# Side-chain swaps in a minibinder against a DUF4287 protein

The target is a DUF4287 domain-containing protein, shown here as a sequence that may cover only one domain. Its site spans a group of helices, a face of β-strands and the neighboring loops.

Target: MAIKSSNLAAIAKATGIEWDQWCSKLRAGGADKLTHKQIAELAFTHIPPAVDNPGWWAQSVAVAYEQQISRRLPGQAQDGTFQGSVSSTIDADLDTALERWVVCVQGRNEFNGHKLSEPARTSGSERWRYWRADFSDGTKAQVDIGLKGEKSSVAINITKAETPEQVSEWKSFWRQILAEFKG

Starting binder, 67 residues in three helices: SLFDEFIERFRAFLEEEDSDWVRIIFRDFMKQMIKLIENEENEEEAYEEFQQMISAFFEDNFEDLLQ

Computed backbone of the complex, before any changes:
Amino acid sequence: MAIKSSNLAAIAKATGIEWDQWCSKLRAGGADKLTHKQIAELAFTHIPPAVDNPGWWAQSVAVAYEQQISRRLPGQAQDGTFQGSVSSTIDADLDTALERWVVCVQGRNEFNGHKLSEPARTSGSERWRYWRADFSDGTKAQVDIGLKGEKSSVAINITKAETPEQVSEWKSFWRQILAEFKG
Amino acid sequence: SLFDEFIERFRAFLEEEDSDWVRIIFRDFMKQMIKLIENEENEEEAYEEFQQMISAFFEDNFEDLLQ
């Protein structure tokens, strides 16, 4: 899938400029020959003054345009690898959430058919707790636990995957783990 | 976290790029991230979108946004 349709609709709604019009404006400005940064800067010049968060929407337009001209696949990072995430909310504070996460995963020798390359690591800051793992297939996971009102948000970020299909497999696996973590 | 990494990498970027454009992007990204996190129905999509946008924003100026 070259472009997510929800992204194009969100851009049109936020900017008041339909996607076909965006493409015309960017192509007229030579965007096919520009870097991502230059495309975003060009898009920024066309965003109407009343639009909220115009820098965000300029970046959205640039990503969507790059995807349309096949310079970027959905979920693809600059180095060509793929990324994605899954998340859930848990009724616990940060420290309790991290402790439960560690207990949930500490008994595993294998994640999605892959072994840890190194022992998993935990860390934190005042408002965040982290769990990080590197896997034998070269992929990485970082669990970000942050405050969400009186609860905690738990997001598992998948990076360094070779294909979008690997991201989908990891997402399915992590969703299963999140269900066990919550349950 | 993506938040902590975004803040630290953005601060480093500001030291190299002294422009209003960079300051506008930081402001807008922080505002939009707060909105996306507050949207309960789209939390997972919000994290995926933010991850993609951080990657794209730092593409030209940082070799590796996520470690």

All structures and binding calls here come from computation, not measurement. Swaps name binder residues, and each design is built on and compared with the incumbent, the best design so far.

## Design 1: F57E

Swapped into the starting binder, F57E is predicted to impair binding. In helix 3, F57 rests against target Q59, whereas the variant has no reliable pose. A carboxylate probably cannot replace the ring's nonpolar surface. The swap is dropped.

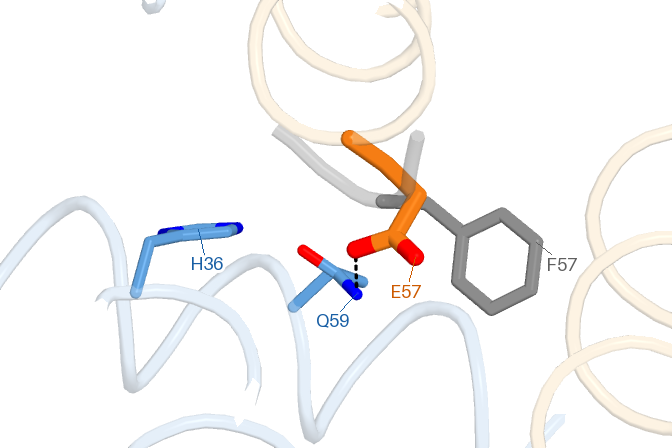
F57E near target H36 and Q59, with the old side chain gray, the new one orange and target residues blue. These views use one predicted model apiece and draw its polar contacts as dashes; the text goes by what most predictions agree on, which may be fewer bonds.

## Design 2: L2R

L2R may render the binder less potent than the incumbent, by prediction. The N-terminal L2 only grazes target D144 and N157. Arginine could in principle pair with that aspartate, but no dependable pose emerges to explain the loss. Leucine stays.

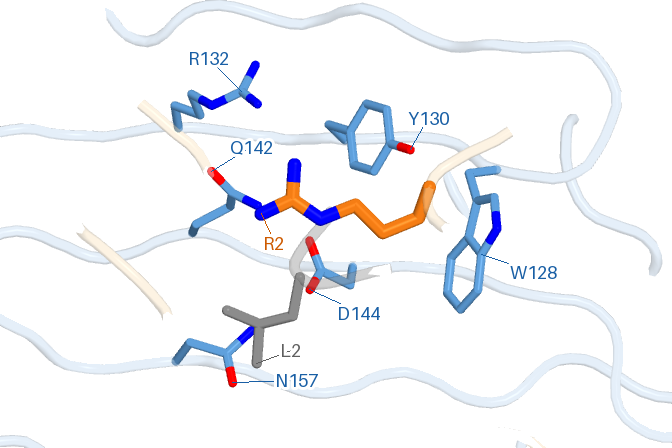
L2R overlaid on the earlier pose, near target D144 and N157.

## Design 3: A56E

Introducing A56E is expected to lower binding. A56, in helix 3, sits against target H36 and hydrogen-bonds to it through the backbone. The variant cannot be placed confidently, perhaps because this close approach leaves little room for a long, charged side chain. Alanine stays.

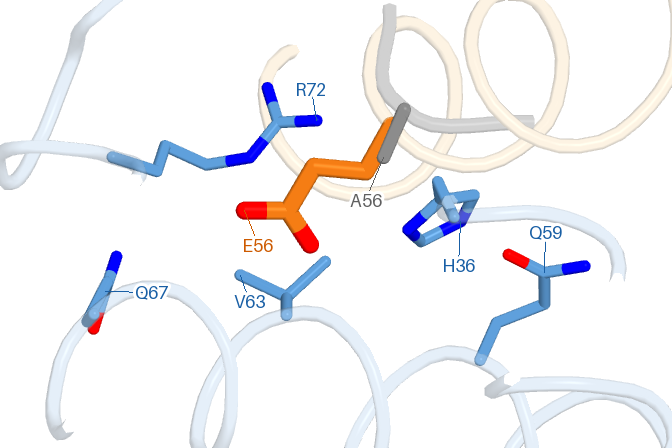
A56E overlaid on the earlier pose, near target H36 and Q59.

## Design 4: E48T

In the incumbent, E48T leaves predicted binding about the same. E48, in helix 3, lies along target G84 and S85, bonds to the S85 backbone and forms a salt bridge with target K171. Threonine gives up the bridge but hydrogen-bonds to both backbone and side chain of S85, which may compensate. The incumbent stands.

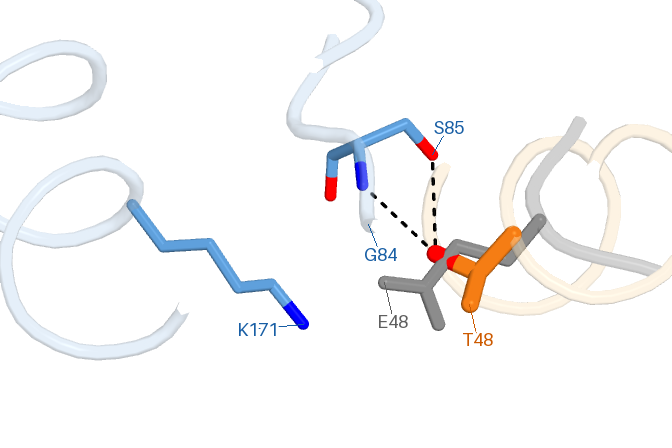
E48T beside target G84, S85 and K171.

## Design 5: S1Y

S1Y is predicted to make the binder more potent. The terminal serine touches target W128 and D144, and its backbone bonds to target Y130. Tyrosine merely brushes D144, and binder Q52 loses its bond to target G75, so the contacts do not explain the gain. This becomes the incumbent.

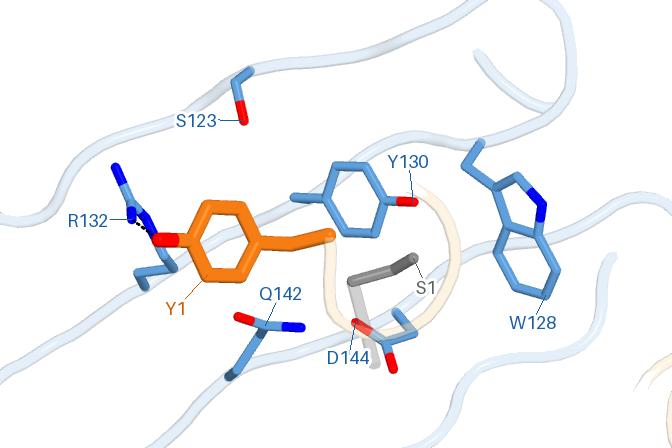
S1Y near target W128, Y130 and D144.

## Design 6: F10M/F57E/F62L

Introducing F10M/F57E/F62L is expected to lower binding sharply, and no credible pose remains. F10 in helix 1 and F62 in helix 3 have no steady target contact but might support the fold. F57E again removes the ring from target Q59 and is unfavorable alone, though the larger loss cannot be assigned to one swap. None is kept.

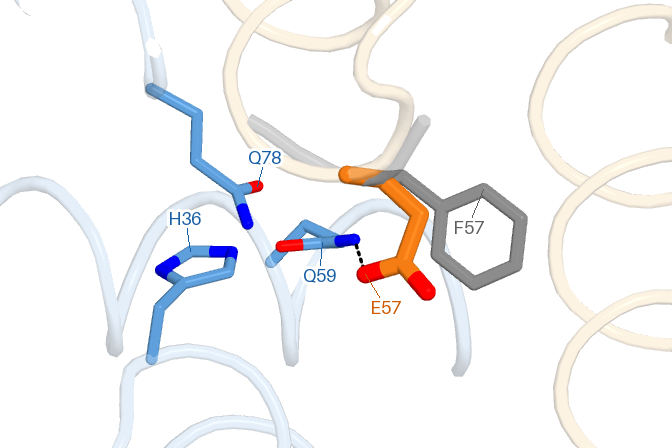
F57E near target H36, Q59 and Q78.

## Design 7: Q52E

Swapped into the incumbent, Q52E impairs modelled binding. Q52, in helix 3, has only glancing contacts, including target V63, Q67 and G75. Glutamate settles against V63 and hydrogen-bonds to Q67 and the G75 backbone. These added contacts do not account for the decline, and the incumbent stands.

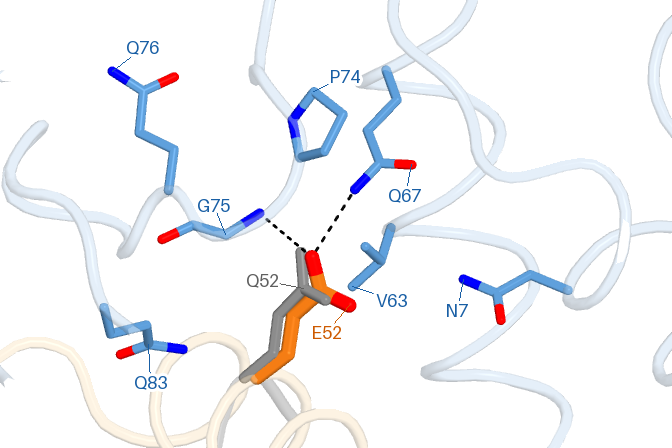
Q52E among target V63, Q67 and G75.

## Design 8: E44R

E44R is predicted to leave the binder far less potent. E44, in helix 3, lies against target V86, hydrogen-bonds with target S87 and forms a salt bridge with target R175. The variant has no reliable pose, plausibly because the swap puts like charges face to face. Glutamate stays.

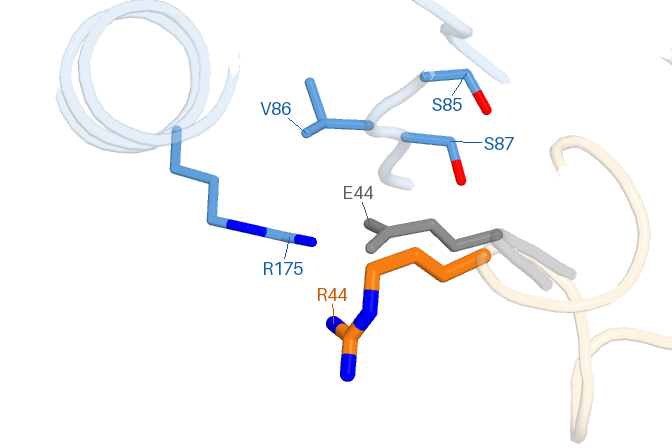
E44R beside target V86, S87 and R175.

## Design 9: D28E

Introducing D28E is expected to lower binding greatly. D28, in helix 2, nestles against target N53 and G55 and bonds to the G55 backbone. Glutamate keeps the charge but yields no trustworthy pose, suggesting that an extra methylene overshoots this backbone contact. Aspartate stays.

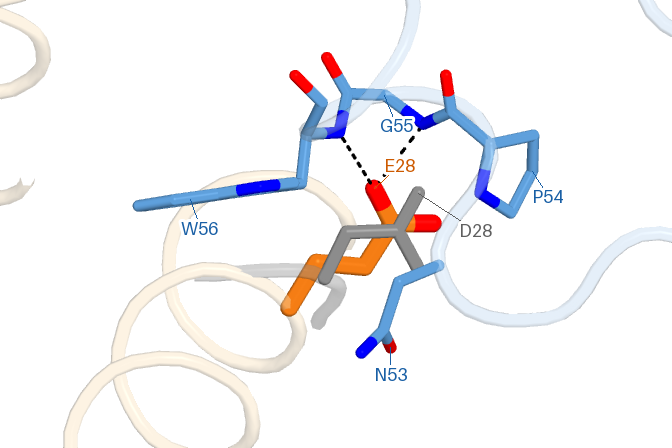
D28E beside target N53, P54, G55 and W56.

## Design 10: M53L

In the incumbent, M53L boosts predicted binding. Both side chains reach from helix 3 to target W56, Q59, S60 and V63. Branched, less flexible leucine may fill this patch more snugly. Binder L36 also gains contact with W56, although binder K31 loses its polar links to target D52 and N53. The swap is carried forward.

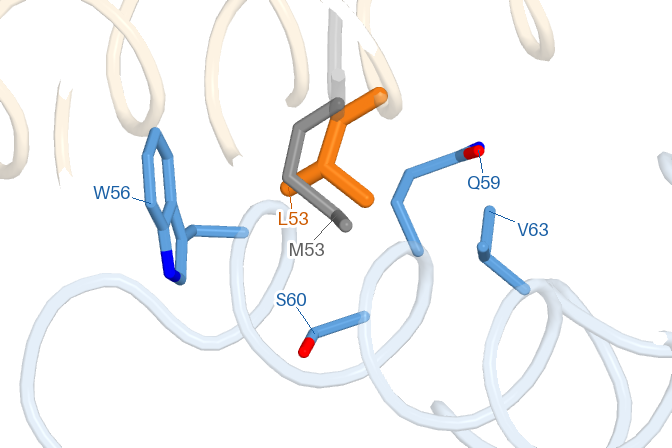
M53L against target W56, Q59, S60 and V63.

## Design 11: D4A/R9N/Q52E

D4A/R9N/Q52E is computed to make the binder more potent. In helix 1, D4 hydrogen-bonds to target S125 and Y130, while alanine instead tucks against target W128, Y130 and D144. Binder E8 now reaches S125 and W128. Position 9 has no steady target contact either way, and E52 adds a bond to target Q67.

Removing an acid near D144 may help, especially since Q52E alone is unfavorable in an earlier background, but no design isolates D4A. All three swaps are carried forward.

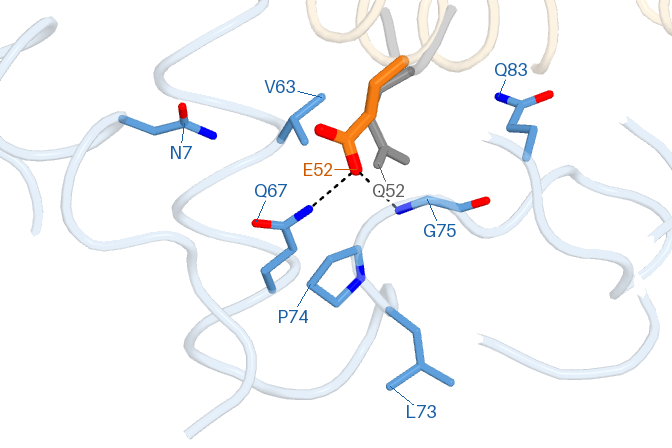
Q52E near target V63, Q67, G75 and Q83.

## Design 12: E52D

Introducing E52D is expected to raise binding. Aspartate keeps the bond to the target G75 backbone and releases target V63 and Q67. Binder E49 gains a bond to target S60, and binder Q51 moves from target Q83 to N157. The shorter side chain may let helix 3 seat better. This becomes the incumbent.

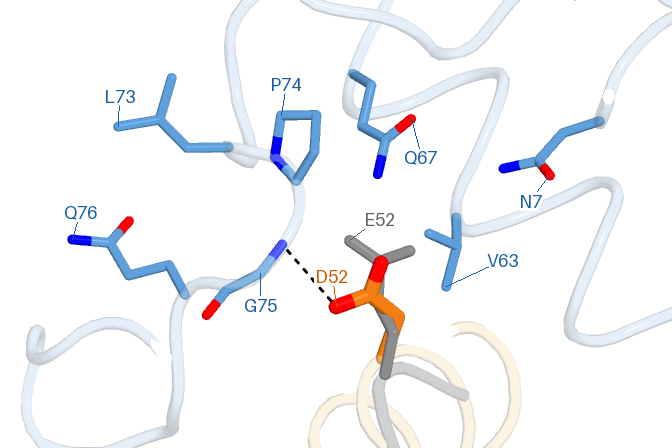
E52D near target V63, Q67 and G75.

## Design 13: E59P

Swapped into the incumbent, E59P severely impairs predicted binding. E59 forms a salt bridge with target R72 and touches target Q78; proline keeps only the Q78 contact. Binder D52 and D60 also lose their bonds to the backbone of target G75 and K37, respectively, so proline may distort helix 3 as well. Glutamate stays.

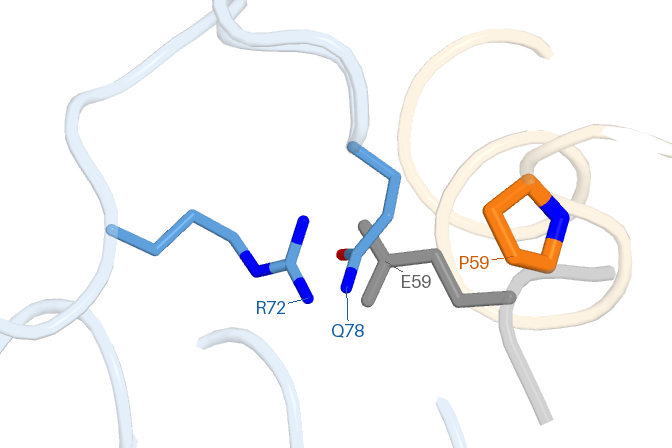
E59P beside target R72 and Q78.

## Design 14: E48S

E48S may render the binder less potent, according to the prediction. Here E48 forms salt bridges with target K4 and K171 and bonds to the target S85 backbone, while serine makes only faint contact. Unlike threonine in the earlier background, it gives up the charge without holding S85, which may explain the difference. Glutamate stays.

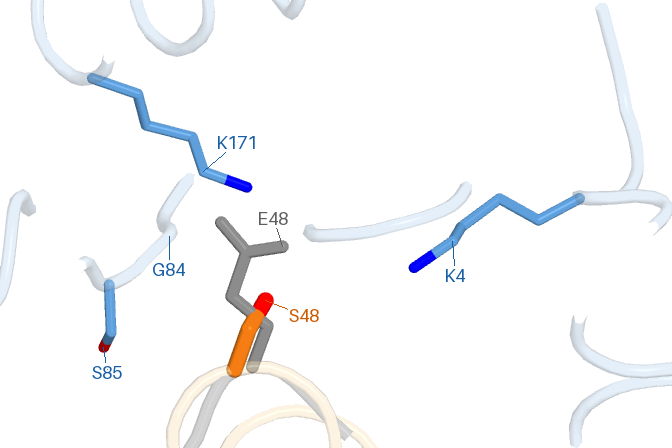
E48S near target K4, G84, S85 and K171.

## Design 15: I25M/E49N/E59R

Introducing I25M/E49N/E59R is expected to lower binding steeply. I25, in helix 2, rests on target G55 and Q59. E49 bonds to target N7 and S60 and touches target W56, while E59 pairs with target R72. The variant cannot be placed reliably. Repulsion from R72 is a plausible contributor, but the swaps cannot be separated. All are dropped.

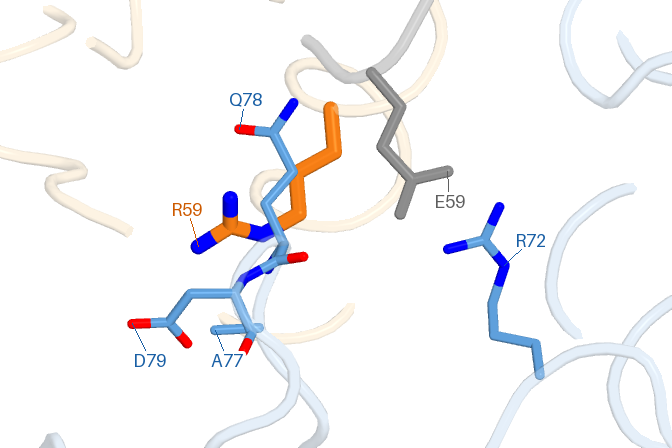
E59R overlaid on the earlier pose, near target R72 and Q78.

## Design 16: F29M

In the incumbent, F29M does not appreciably alter modelled binding. F29, in helix 2, meets target W56 and Q59, and methionine retains only W56. Nonpolar contact with the tryptophan may be enough, perhaps helped by new contacts such as binder W21 with target K37. The incumbent stands.

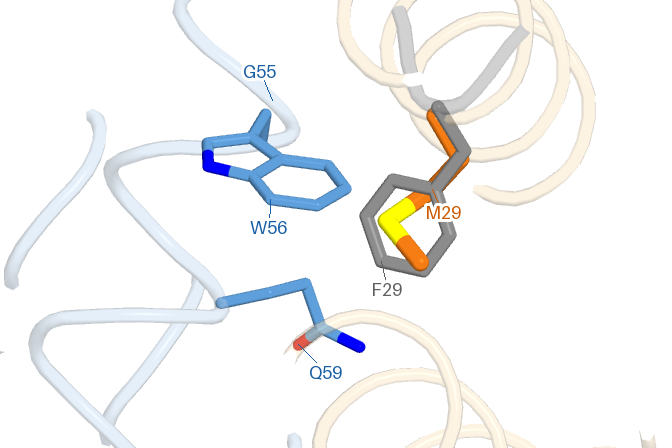
F29M beside target G55, W56 and Q59.

## Design 17: A4F

A4F is predicted to make the binder far less potent. Alanine fits against target W128, Y130 and D144, but phenylalanine holds only Y130. Binder L2 and Q51 lose target N157, while binder I37 now meets W128. The ring seems too large for this spot and probably shifts the binder. Alanine stays.

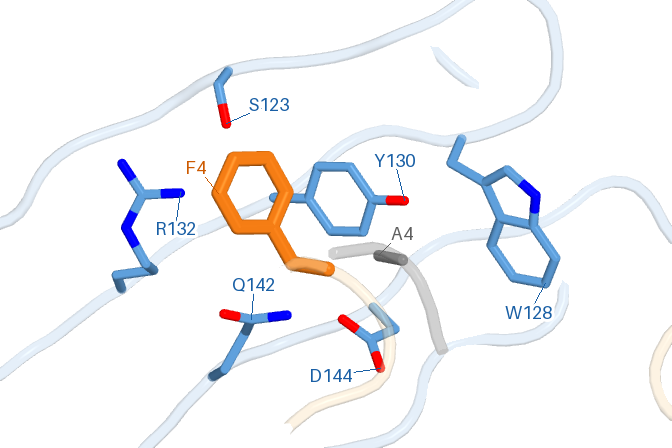
A4F near target W128, Y130 and D144.

## Design 18: E38P/E45Y/A56E

Introducing E38P/E45Y/A56E is expected to lower binding heavily, and no dependable pose is found. E38, in helix 2, only skims target K148; in helix 3, E45 bonds to target S6 and A56 touches target H36. A56E is unfavorable alone, and proline could disrupt its helix, but each swap's share is unknown. None is kept.

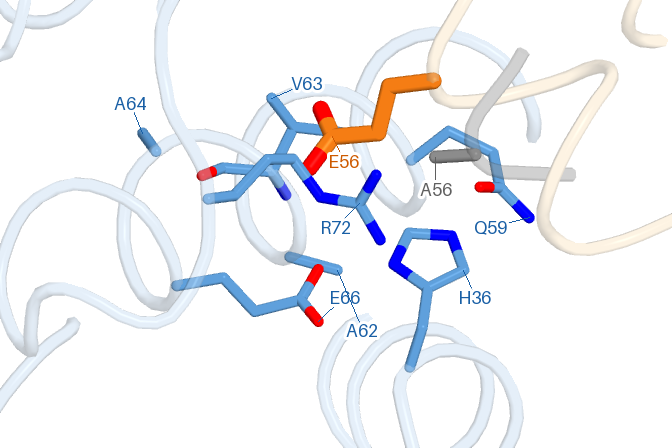
A56E overlaid on the earlier pose, near target H36, Q59 and V63.

## The final design

Design 12 is the best overall, carrying S1Y/D4A/R9N/Q52D/M53L relative to the start. Its predicted binding is far better than the starting binder's, and its interface is modelled with confidence.

Final binder: YLFAEFIENFRAFLEEEDSDWVRIIFRDFMKQMIKLIENEENEEEAYEEFQDLISAFFEDNFEDLLQ

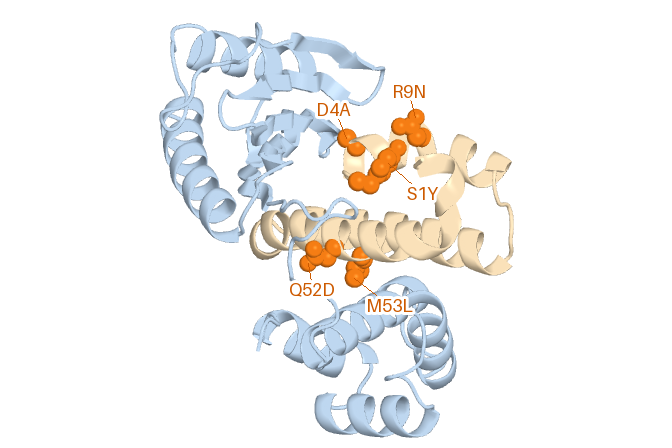
The final complex, with the target pale blue, the binder pale orange and side chains that differ from the start as orange spheres.

## What this target wants

On the target's helices, the predictions favor nonpolar cover around W56 and Q59: leucine at binder position 53, phenylalanine or methionine at 29, and phenylalanine over glutamate at 57. Close approaches suit short side chains, with aspartate at binder 28 and 52 bonding to the backbone of target G55 and G75, and alanine at binder 56 against target H36.

Helix 3 also meets basic target residues, so the predictions favor glutamate at binder 44 for R175, at 59 for R72, and at 48 for K4 and K171. Threonine is tolerated at 48, apparently by holding target S85. At the binder's N-terminus, alanine at 4 suits target W128 and Y130, leucine outdoes arginine at 2, and tyrosine is favored at 1 for unclear reasons.

The predictions argue against bulk at binder 4, a longer acid at 28, charge reversal at 44, serine at 48, glutamate at 56 or 57, and proline at 59. Extra contacts alone are a poor guide to predicted binding.